Researcher: A lysine on a loop of the target, the antibiotic biosynthesis monooxygenase of Mycolicibacterium bacteremicum, forms salt bridges with acidic side chains of our antibody Fv.
The target is: MSVTVLLELRFQPDAVDRAREVMGRALTDTRAFAGNVVTDVLIDEDDETHWIIYEVWESVDHDEAYRAFRAGEGKLTDLPPLLAAPPNKTRYTTSDV
The starting design is: VH: EVKLVESEGGLVQPGSSMKFSCTASGFTFEDYWMAWVRQVPGKGLEWVANIFSGGSWIDYLDSLKSRFIISRDNAKNILYLQMSSLKSEDTATYYCARSASAIFLGYWGQGTTLTVSS VL: DIVMTQSQKFMSTSVGDRVSVTCKASQNIEFFLAWYQQKPGQSPKALIYSDESQHSGVPDRFTGSGSGTDFTLTINNVQSEDLAYFCQQTAQTGLTFGGGTKLEIK

Co-folded model of the target and the binder:
């Protein structure tokens, strides 16, 4: 059963150009990772420092394998210095309402 | 030199209010994320609240949201913590802290002690 | 909330030793983990952020490692005086601290 993940990122004001660079490289790996259905970058039209990464995974297990990759060999050490707040990640199931 | 100086602590009764201030110097205050962290005597550290530069992004420990207000005055280089409806469990040393290059608290004040006792 | 557990509250060691302080998260926090040092009667001092990155001015003898749920602060060439070490998750709001580990230097 597929799952949707919303990853909220808030970048420091002067870090947006660097964030585009870092996230562009990172999300190439994300889109190629086993079980990724789609990964989109949504940027708040009123605040360019406020991003939502919209991800759909084929299953919870695929999402968790991806998280394990990012905890280990896929670690994004260039990302934390750009953030103004902790990442906020929430996993959802899709409804037919 | 980064310097953070908390205002004087005190002894108050349950149900009282108190406001701490933290005067900052040695850096461009408005560029940095600021926080309050507390430590119960003989115990660990607990994050209380934080405020992003410019004051537009504020987070609280969930249990404190209704009673504590963090704020900052970037013109005066002062961080504030307004505390209301104080309880005995709020007894702690309160630290003013500044972010570093990432989400962590790179610089800390010396702390100020609040005692809430009937 | 994410619970951070430091299972050893006290550790005995000697000056010059190599010591490992452990920290366990209740859920996967990837590498969003910081370490702090606190001396008696003093405020905490930042050592490590993002699991392995040293804060400015921190000696190389402090190194962080681990990922996911299990993290370690390695202290080489332990110096004199009792010191406490705290971990903190930086993966989400709450910014939870571990309970601390105190080194007893003999």
């Amino acid at each position: 059963m597929s799952v949707t993940v919303l990853l909220e990122l808030r970048f420091q004001p002067d870090a947006v150009d660097r964030a585009r660079e870092v996230m562009g490289r990172a999300l190439t790996d994300t889109r190629a990772f086993a079980g990724n259905v789609v990964t989109d970058v949504l940027i708040d039209e009123d605040d360019e420092t406020h991003w939502i990464i919209y991800e759909v995974w084929e299953s919870v297990d695929h999402d968790e394998a991806y998280r394990a990759f990012r905890a280990g060999e896929g670690k994004l050490t260039d990302l934390p210095p750009l953030l103004a707040a902790p990442p906020n990640k929430t996993r959802y199931t899709t409804s037919d309402v | 030199e980064v310097k953070l100086v908390e205002s004087e602590g005190g002894l108050v009764q349950p149900g009282s209010s108190m406001k701490f201030s933290c005067t900052a110097s040695g850096f461009t205050f408005e560029d940095y994320w600021m926080a309050w962290v507390r430590q119960v005597p003989g115990k660990g550290l607990e994050w209380v609240a934080n405020i992003f530069s410019g004051g537009s992004w504020i987070d609280y420990l969930d249990s404190l949201k209704s009673r504590f207000i963090i704020s900052r005055d970037n013109a005066k280089n002062i961080l504030y913590l307004q505390m209301s409806s104080l309880k005995s469990e709020d007894t702690a040393t309160y630290y003013c802290a500044r972010s570093a290059s990432a989400i962590f608290l790179g610089y800390w004040g010396q702390g100020t002690t609040l005692t809430v006792s009937s | 909330d994410i619970v951070m557990t430091q299972s050893q509250k006290f550790m005995s060691t000697s000056v010059g030793d190599r010591v490992s302080v452990t920290c366990k998260a209740s859920q996967n926090i990837e590498f969003f983990l910081a370490w702090y040092q606190q001396k008696p009667g003093q405020s905490p001092k930042a050592l490590i952020y993002s699991d392995e990155s040293q804060h400015s001015g921190v000696p190389d003898r402090f190194t962080g490692s681990g990922s996911g749920t299990d993290f370690t602060l390695t202290i080489n060439n332990v110096q004199s005086e009792d010191l406490a070490y705290f971990c903190q998750q930086t993966a989400q709001t709450g910014l939870t601290f571990g309970g601390g580990t105190k080194l007893e230097i003999k």

Modeller: That is Lys75, held by light Asp51 and light Glu52. Numbering is sequential along each chain, and residues not marked heavy or light are the target's. All structures and binding outcomes here are computed, not measured. Each design builds on the reference, the best so far.

Researcher: In CDR-L1, light Asn28 makes a backbone hydrogen bond to Arg67, and light Glu30 rests on helix residues Arg70 and Ala71. Do light Asn28→Glu and light Glu30→Ile strengthen, weaken or preserve binding?

Modeller: They weaken it greatly, by this estimate. No reliable pose emerges. Removing an acid beside arginines may hurt, but the substitutions can't be separated.

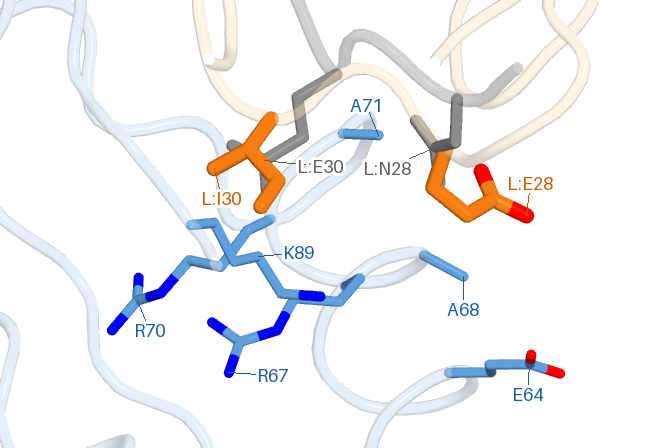
Light Asn28→Glu and light Glu30→Ile near Arg67, Arg70 and Ala71, with old side chains gray, new ones orange and target residues blue. Only one of the repeated predictions is pictured each time, with dashes for its possible hydrogen bonds; some don't hold up in repeat predictions, and the text doesn't count them.

Researcher: Heavy Ser101, in CDR-H3, grazes Gln12, Pro80 and Pro81. If I introduce heavy Ser101→Thr with light Glu30→Thr, does binding go down?

Modeller: Yes, predicted binding drops steeply, and the pose becomes uncertain. Either the lost charge or the added branching could be responsible.

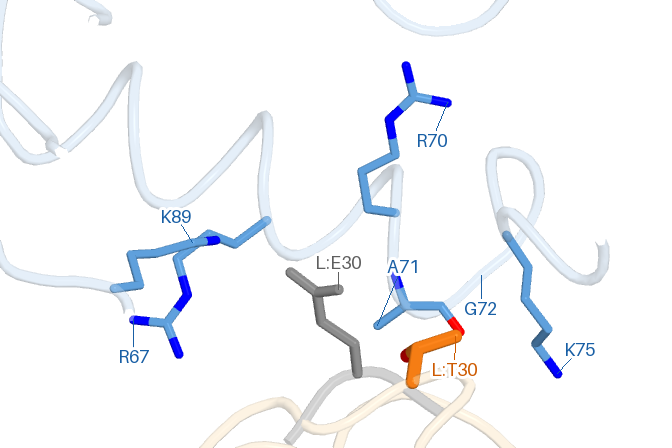
Light Glu30→Thr near Arg70 and Ala71, overlaid on the earlier design's pose.

Researcher: Heavy Phe52, in CDR-H2, contacts Pro13 and Ala84, while heavy Ile103, in CDR-H3, lies along Leu83 through Pro86. Is heavy Phe52→Ser with heavy Ile103→Tyr an upgrade?

Modeller: No, a large predicted downgrade, without a dependable pose. Serine gives up nonpolar surface, and tyrosine may crowd the loop.

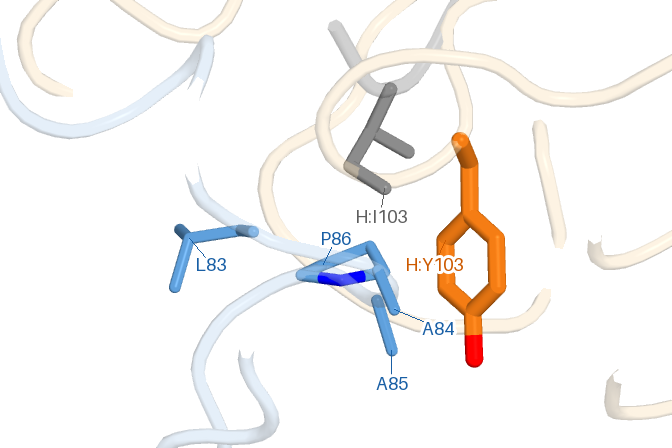
Heavy Ile103→Tyr beside Leu83, Ala84, Ala85 and Pro86.

Researcher: Heavy Ala102 sits against Pro80. What is your estimate for heavy Ser101→Ala with heavy Ala102→Ile?

Modeller: Much weaker binding, by this estimate, and no clear placement. Isoleucine may not fit there, though the lost serine hydroxyl could also matter.

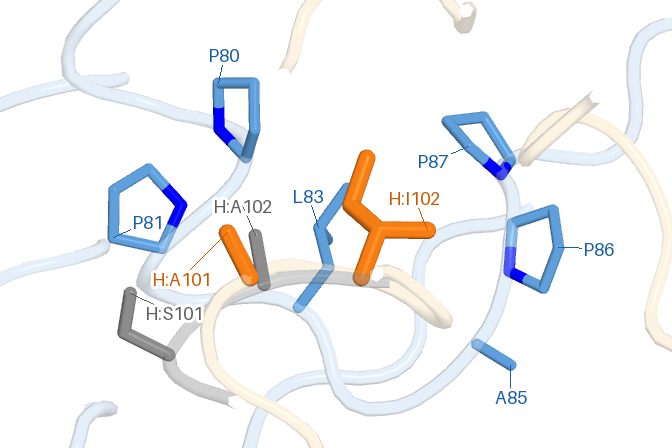
Heavy Ser101→Ala and heavy Ala102→Ile near Pro80 and Pro81.

Researcher: Heavy Ala100, also in CDR-H3, has no lasting target contact. With heavy Ala100→Gly, does binding go down?

Modeller: No, predicted binding goes up, making this the reference. The glycine makes no lasting contact either, but light Thr93 gains backbone and side-chain hydrogen bonds to Asn88, on a strand. Perhaps a more flexible loop lets the antibody settle differently.

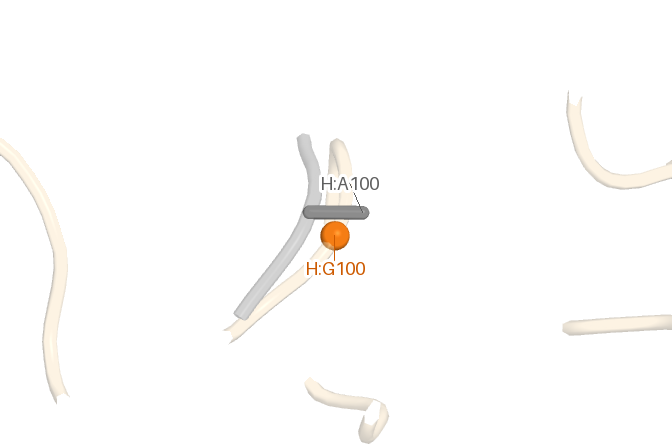
Heavy Ala100→Gly, with no target residue close enough to draw.

Researcher: Is heavy Ile103→Val, against the Leu83 to Pro86 loop, an upgrade?

Modeller: Yes, a predicted upgrade, and it carries forward. Valine keeps Leu83, Ala85 and Pro86 but lets go of Ala84. A shorter hydrophobic side chain may fit more comfortably.

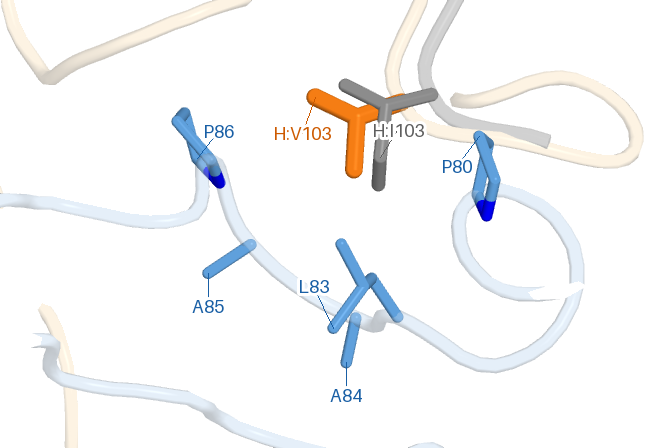
Heavy Ile103→Val beside Leu83, Ala85 and Pro86.

Researcher: Light Ala91, in CDR-L3, brushes Pro86, Pro87 and Asn88. Does light Ala91→Pro strengthen, weaken or preserve binding?

Modeller: It weakens it sharply, by this estimate, leaving no credible pose. Proline removes the backbone NH and restricts the loop, probably distorting it.

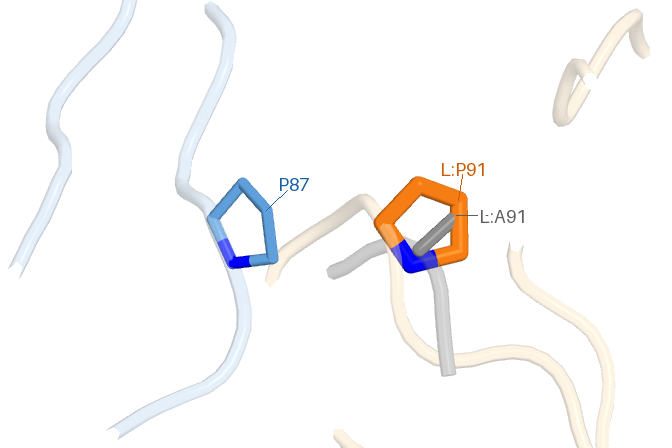
Light Ala91→Pro near Pro87.

Researcher: Its neighbour, light Gln92, only skims Pro86 and Asn88. If I introduce light Gln92→Thr, does binding go down?

Modeller: Yes, it drops in the prediction. Threonine skims those residues and Pro87, but light Thr93 loses its hydrogen bonds to Asn88. Branching next to the backbone may shift the loop.

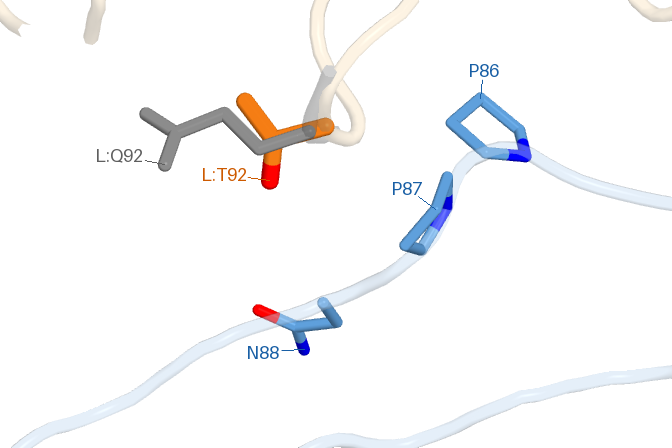
Light Gln92→Thr near Pro86, Pro87 and Asn88.

Researcher: Heavy Val103 contacts Leu83, Ala85 and Pro86, and light Ala91 sits at the edge of Pro86 through Asn88. Is heavy Val103→Leu with light Ala91→Ile an upgrade?

Modeller: No, a severe predicted downgrade, with the pose unresolved. Both add bulk near the same proline-rich stretch, and either might be at fault.

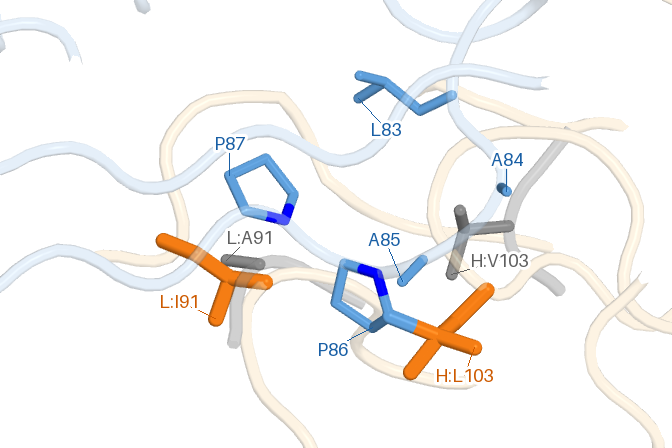
Heavy Val103→Leu and light Ala91→Ile around Ala85, Pro86 and Pro87.

Researcher: Heavy Ala102 meets Pro80, and light Glu52, in CDR-L2, pairs with Lys75. What is your estimate for heavy Ala102→Gly with light Glu52→Asp?

Modeller: Weaker binding, by this estimate. Aspartate keeps the salt bridge and light Ser50 gains contact with Pro80, but glycine only brushes that proline and its surroundings. The bonds from light Thr93 to Asn88 also vanish, which may explain the decline, whichever substitution causes it.

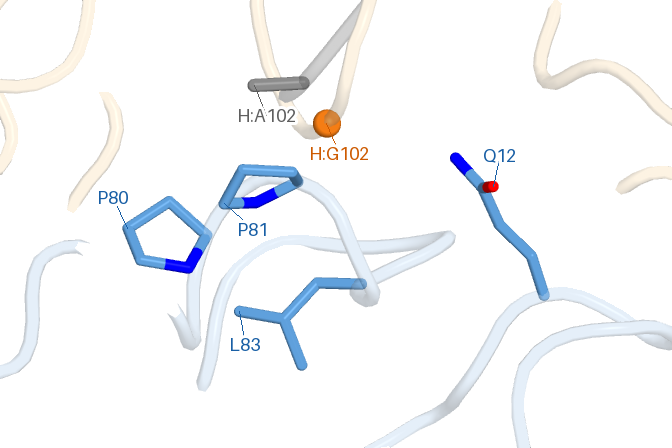
Heavy Ala102→Gly near Gln12, Pro80, Pro81 and Leu83.

Researcher: Light Phe31, in CDR-L1, lies against Lys75, Leu76, Thr77 and Pro80. With light Phe31→Trp, does binding go down?

Modeller: Yes, predicted binding falls a long way, and no pose is convincing. The larger ring probably exceeds the space available.

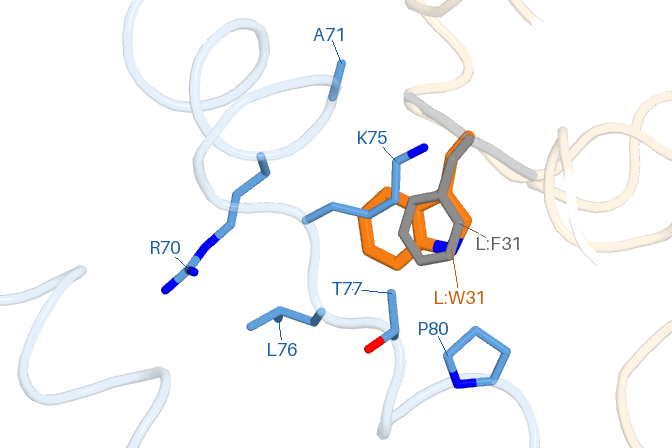
Light Phe31→Trp beside Lys75, Leu76, Thr77 and Pro80.

Researcher: In the reference, light Glu30 touches Arg70 and Ala71 and forms a salt bridge with Lys89. Is light Glu30→Val an upgrade?

Modeller: No, a large predicted downgrade, without a trustworthy pose. This substitution stands alone, so the position itself matters. Valine has no charge to offer these basic neighbours.

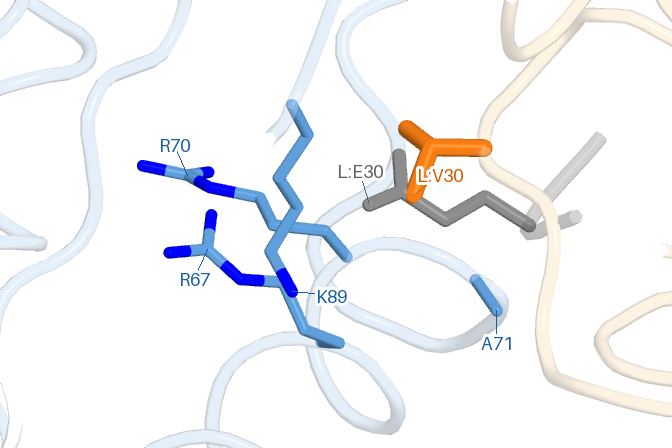
Light Glu30→Val among Arg67, Arg70, Ala71 and Lys89.

Researcher: Heavy Asp31, in CDR-H1, has no stable contact, and light Ala91 just reaches Pro86 through Asn88. Do heavy Asp31→Ser and light Ala91→Leu strengthen, weaken or preserve binding?

Modeller: They strengthen it, by this estimate, and this becomes the reference. Serine grazes Gln12, while leucine lies against Lys89 and hydrogen bonds with it, backbone to backbone. Heavy Trp33 trades a hydrogen bond to Ala84's backbone for packing against Ala85 and Pro86. Heavy Val103 leaves Leu83 and takes over Pro80 from heavy Ala102. Leucine branches farther from the backbone than isoleucine, which may suit strand-like pairing, but neither substitution can be credited alone.

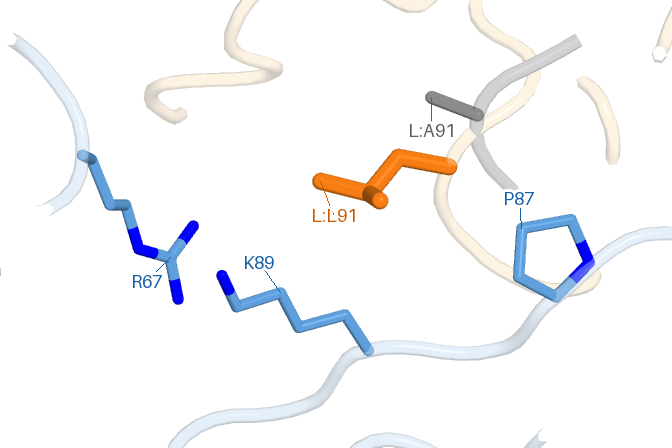
Light Ala91→Leu near Arg67, Pro87 and Lys89.

Researcher: Light Phe32, in CDR-L1, rests on Pro87. If I introduce light Phe32→Tyr, does binding go down?

Modeller: Yes, it is predicted to drop. Tyrosine still rests on Pro87, so the contacts don't explain it. Its hydroxyl may be unwelcome in nonpolar surroundings.

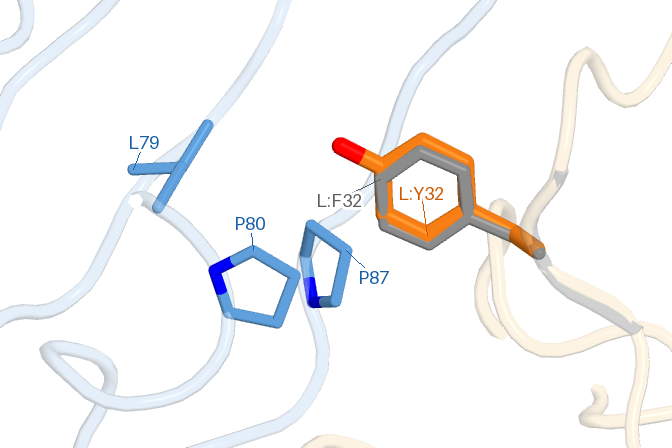
Light Phe32→Tyr near Leu79, Pro80 and Pro87.

Researcher: Light Glu30 now touches Arg67 as well as Arg70 and Ala71, and still pairs with Lys89. Is light Glu30→Asn an upgrade?

Modeller: No, a steep predicted downgrade, with no settled pose. Polarity alone seems insufficient. Isoleucine, threonine, valine and asparagine all lack glutamate's charge and reach.

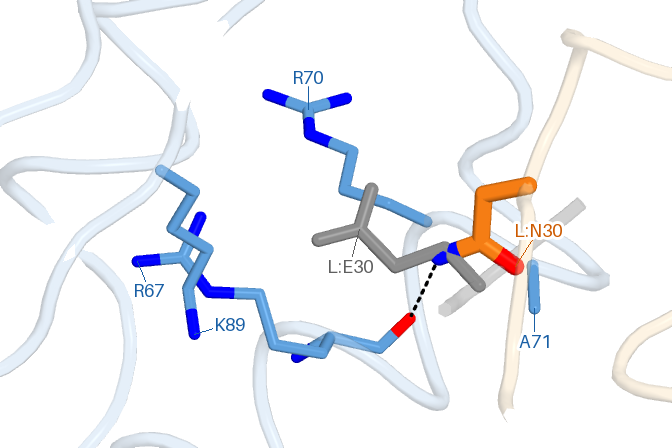
Light Glu30→Asn among Arg67, Arg70, Ala71 and Lys89.

Researcher: Heavy Ser101 brushes Pro81, and light Gln92 now hydrogen bonds to Lys89's backbone. What is your estimate for heavy Ser101→Thr with light Gln92→Pro?

Modeller: Far weaker binding, by this estimate, and the pose is in doubt. Proline cannot donate a hydrogen bond, but the threonine, never seen alone, may contribute too.

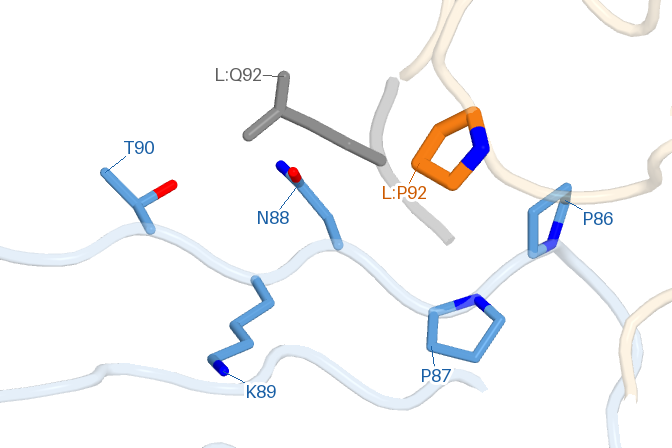
Light Gln92→Pro beside Pro87, Asn88 and Lys89.

Researcher: Which design is best overall?

Modeller: The one carrying heavy Asp31→Ser, heavy Ala100→Gly, heavy Ile103→Val and light Ala91→Leu. Its predicted binding is far better than the start's, and its modelled interface is confident.
Its sequence is: VH: EVKLVESEGGLVQPGSSMKFSCTASGFTFESYWMAWVRQVPGKGLEWVANIFSGGSWIDYLDSLKSRFIISRDNAKNILYLQMSSLKSEDTATYYCARSGSAVFLGYWGQGTTLTVSS VL: DIVMTQSQKFMSTSVGDRVSVTCKASQNIEFFLAWYQQKPGQSPKALIYSDESQHSGVPDRFTGSGSGTDFTLTINNVQSEDLAYFCQQTLQTGLTFGGGTKLEIK

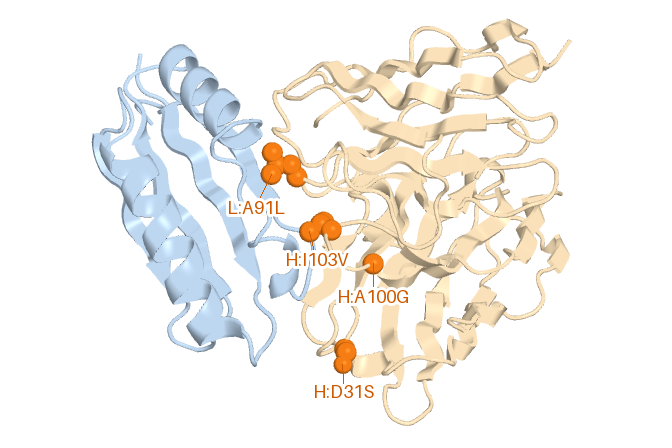
The final complex, with the target pale blue, the binder pale orange and changed side chains as orange spheres.

Researcher: What does this target want from a binder?

Modeller: The predictions favor acids facing its basic residues, above all light Glu30 at Lys89 and the arginine-bearing helix. The best design also pairs light Asp51 and light Glu52 with Lys75, and heavy Asp59 with Arg10.

Around Pro80 and Ala84 through Pro87, they favor closely fitted nonpolar side chains: light Phe31, light Phe32, heavy Trp33, heavy Phe52 and a compact heavy Val103, with glycine at heavy position 100. Along Asn88 and Lys89, they favor hydrogen bonds from light Leu91, light Gln92 and light Thr93.

They argue against neutralizing light Glu30, enlarging the CDR-L1 phenylalanines, and putting proline or threonine-like branching at light positions 91 and 92. Extra bulk in CDR-H3 also looks risky, though that evidence comes from paired substitutions.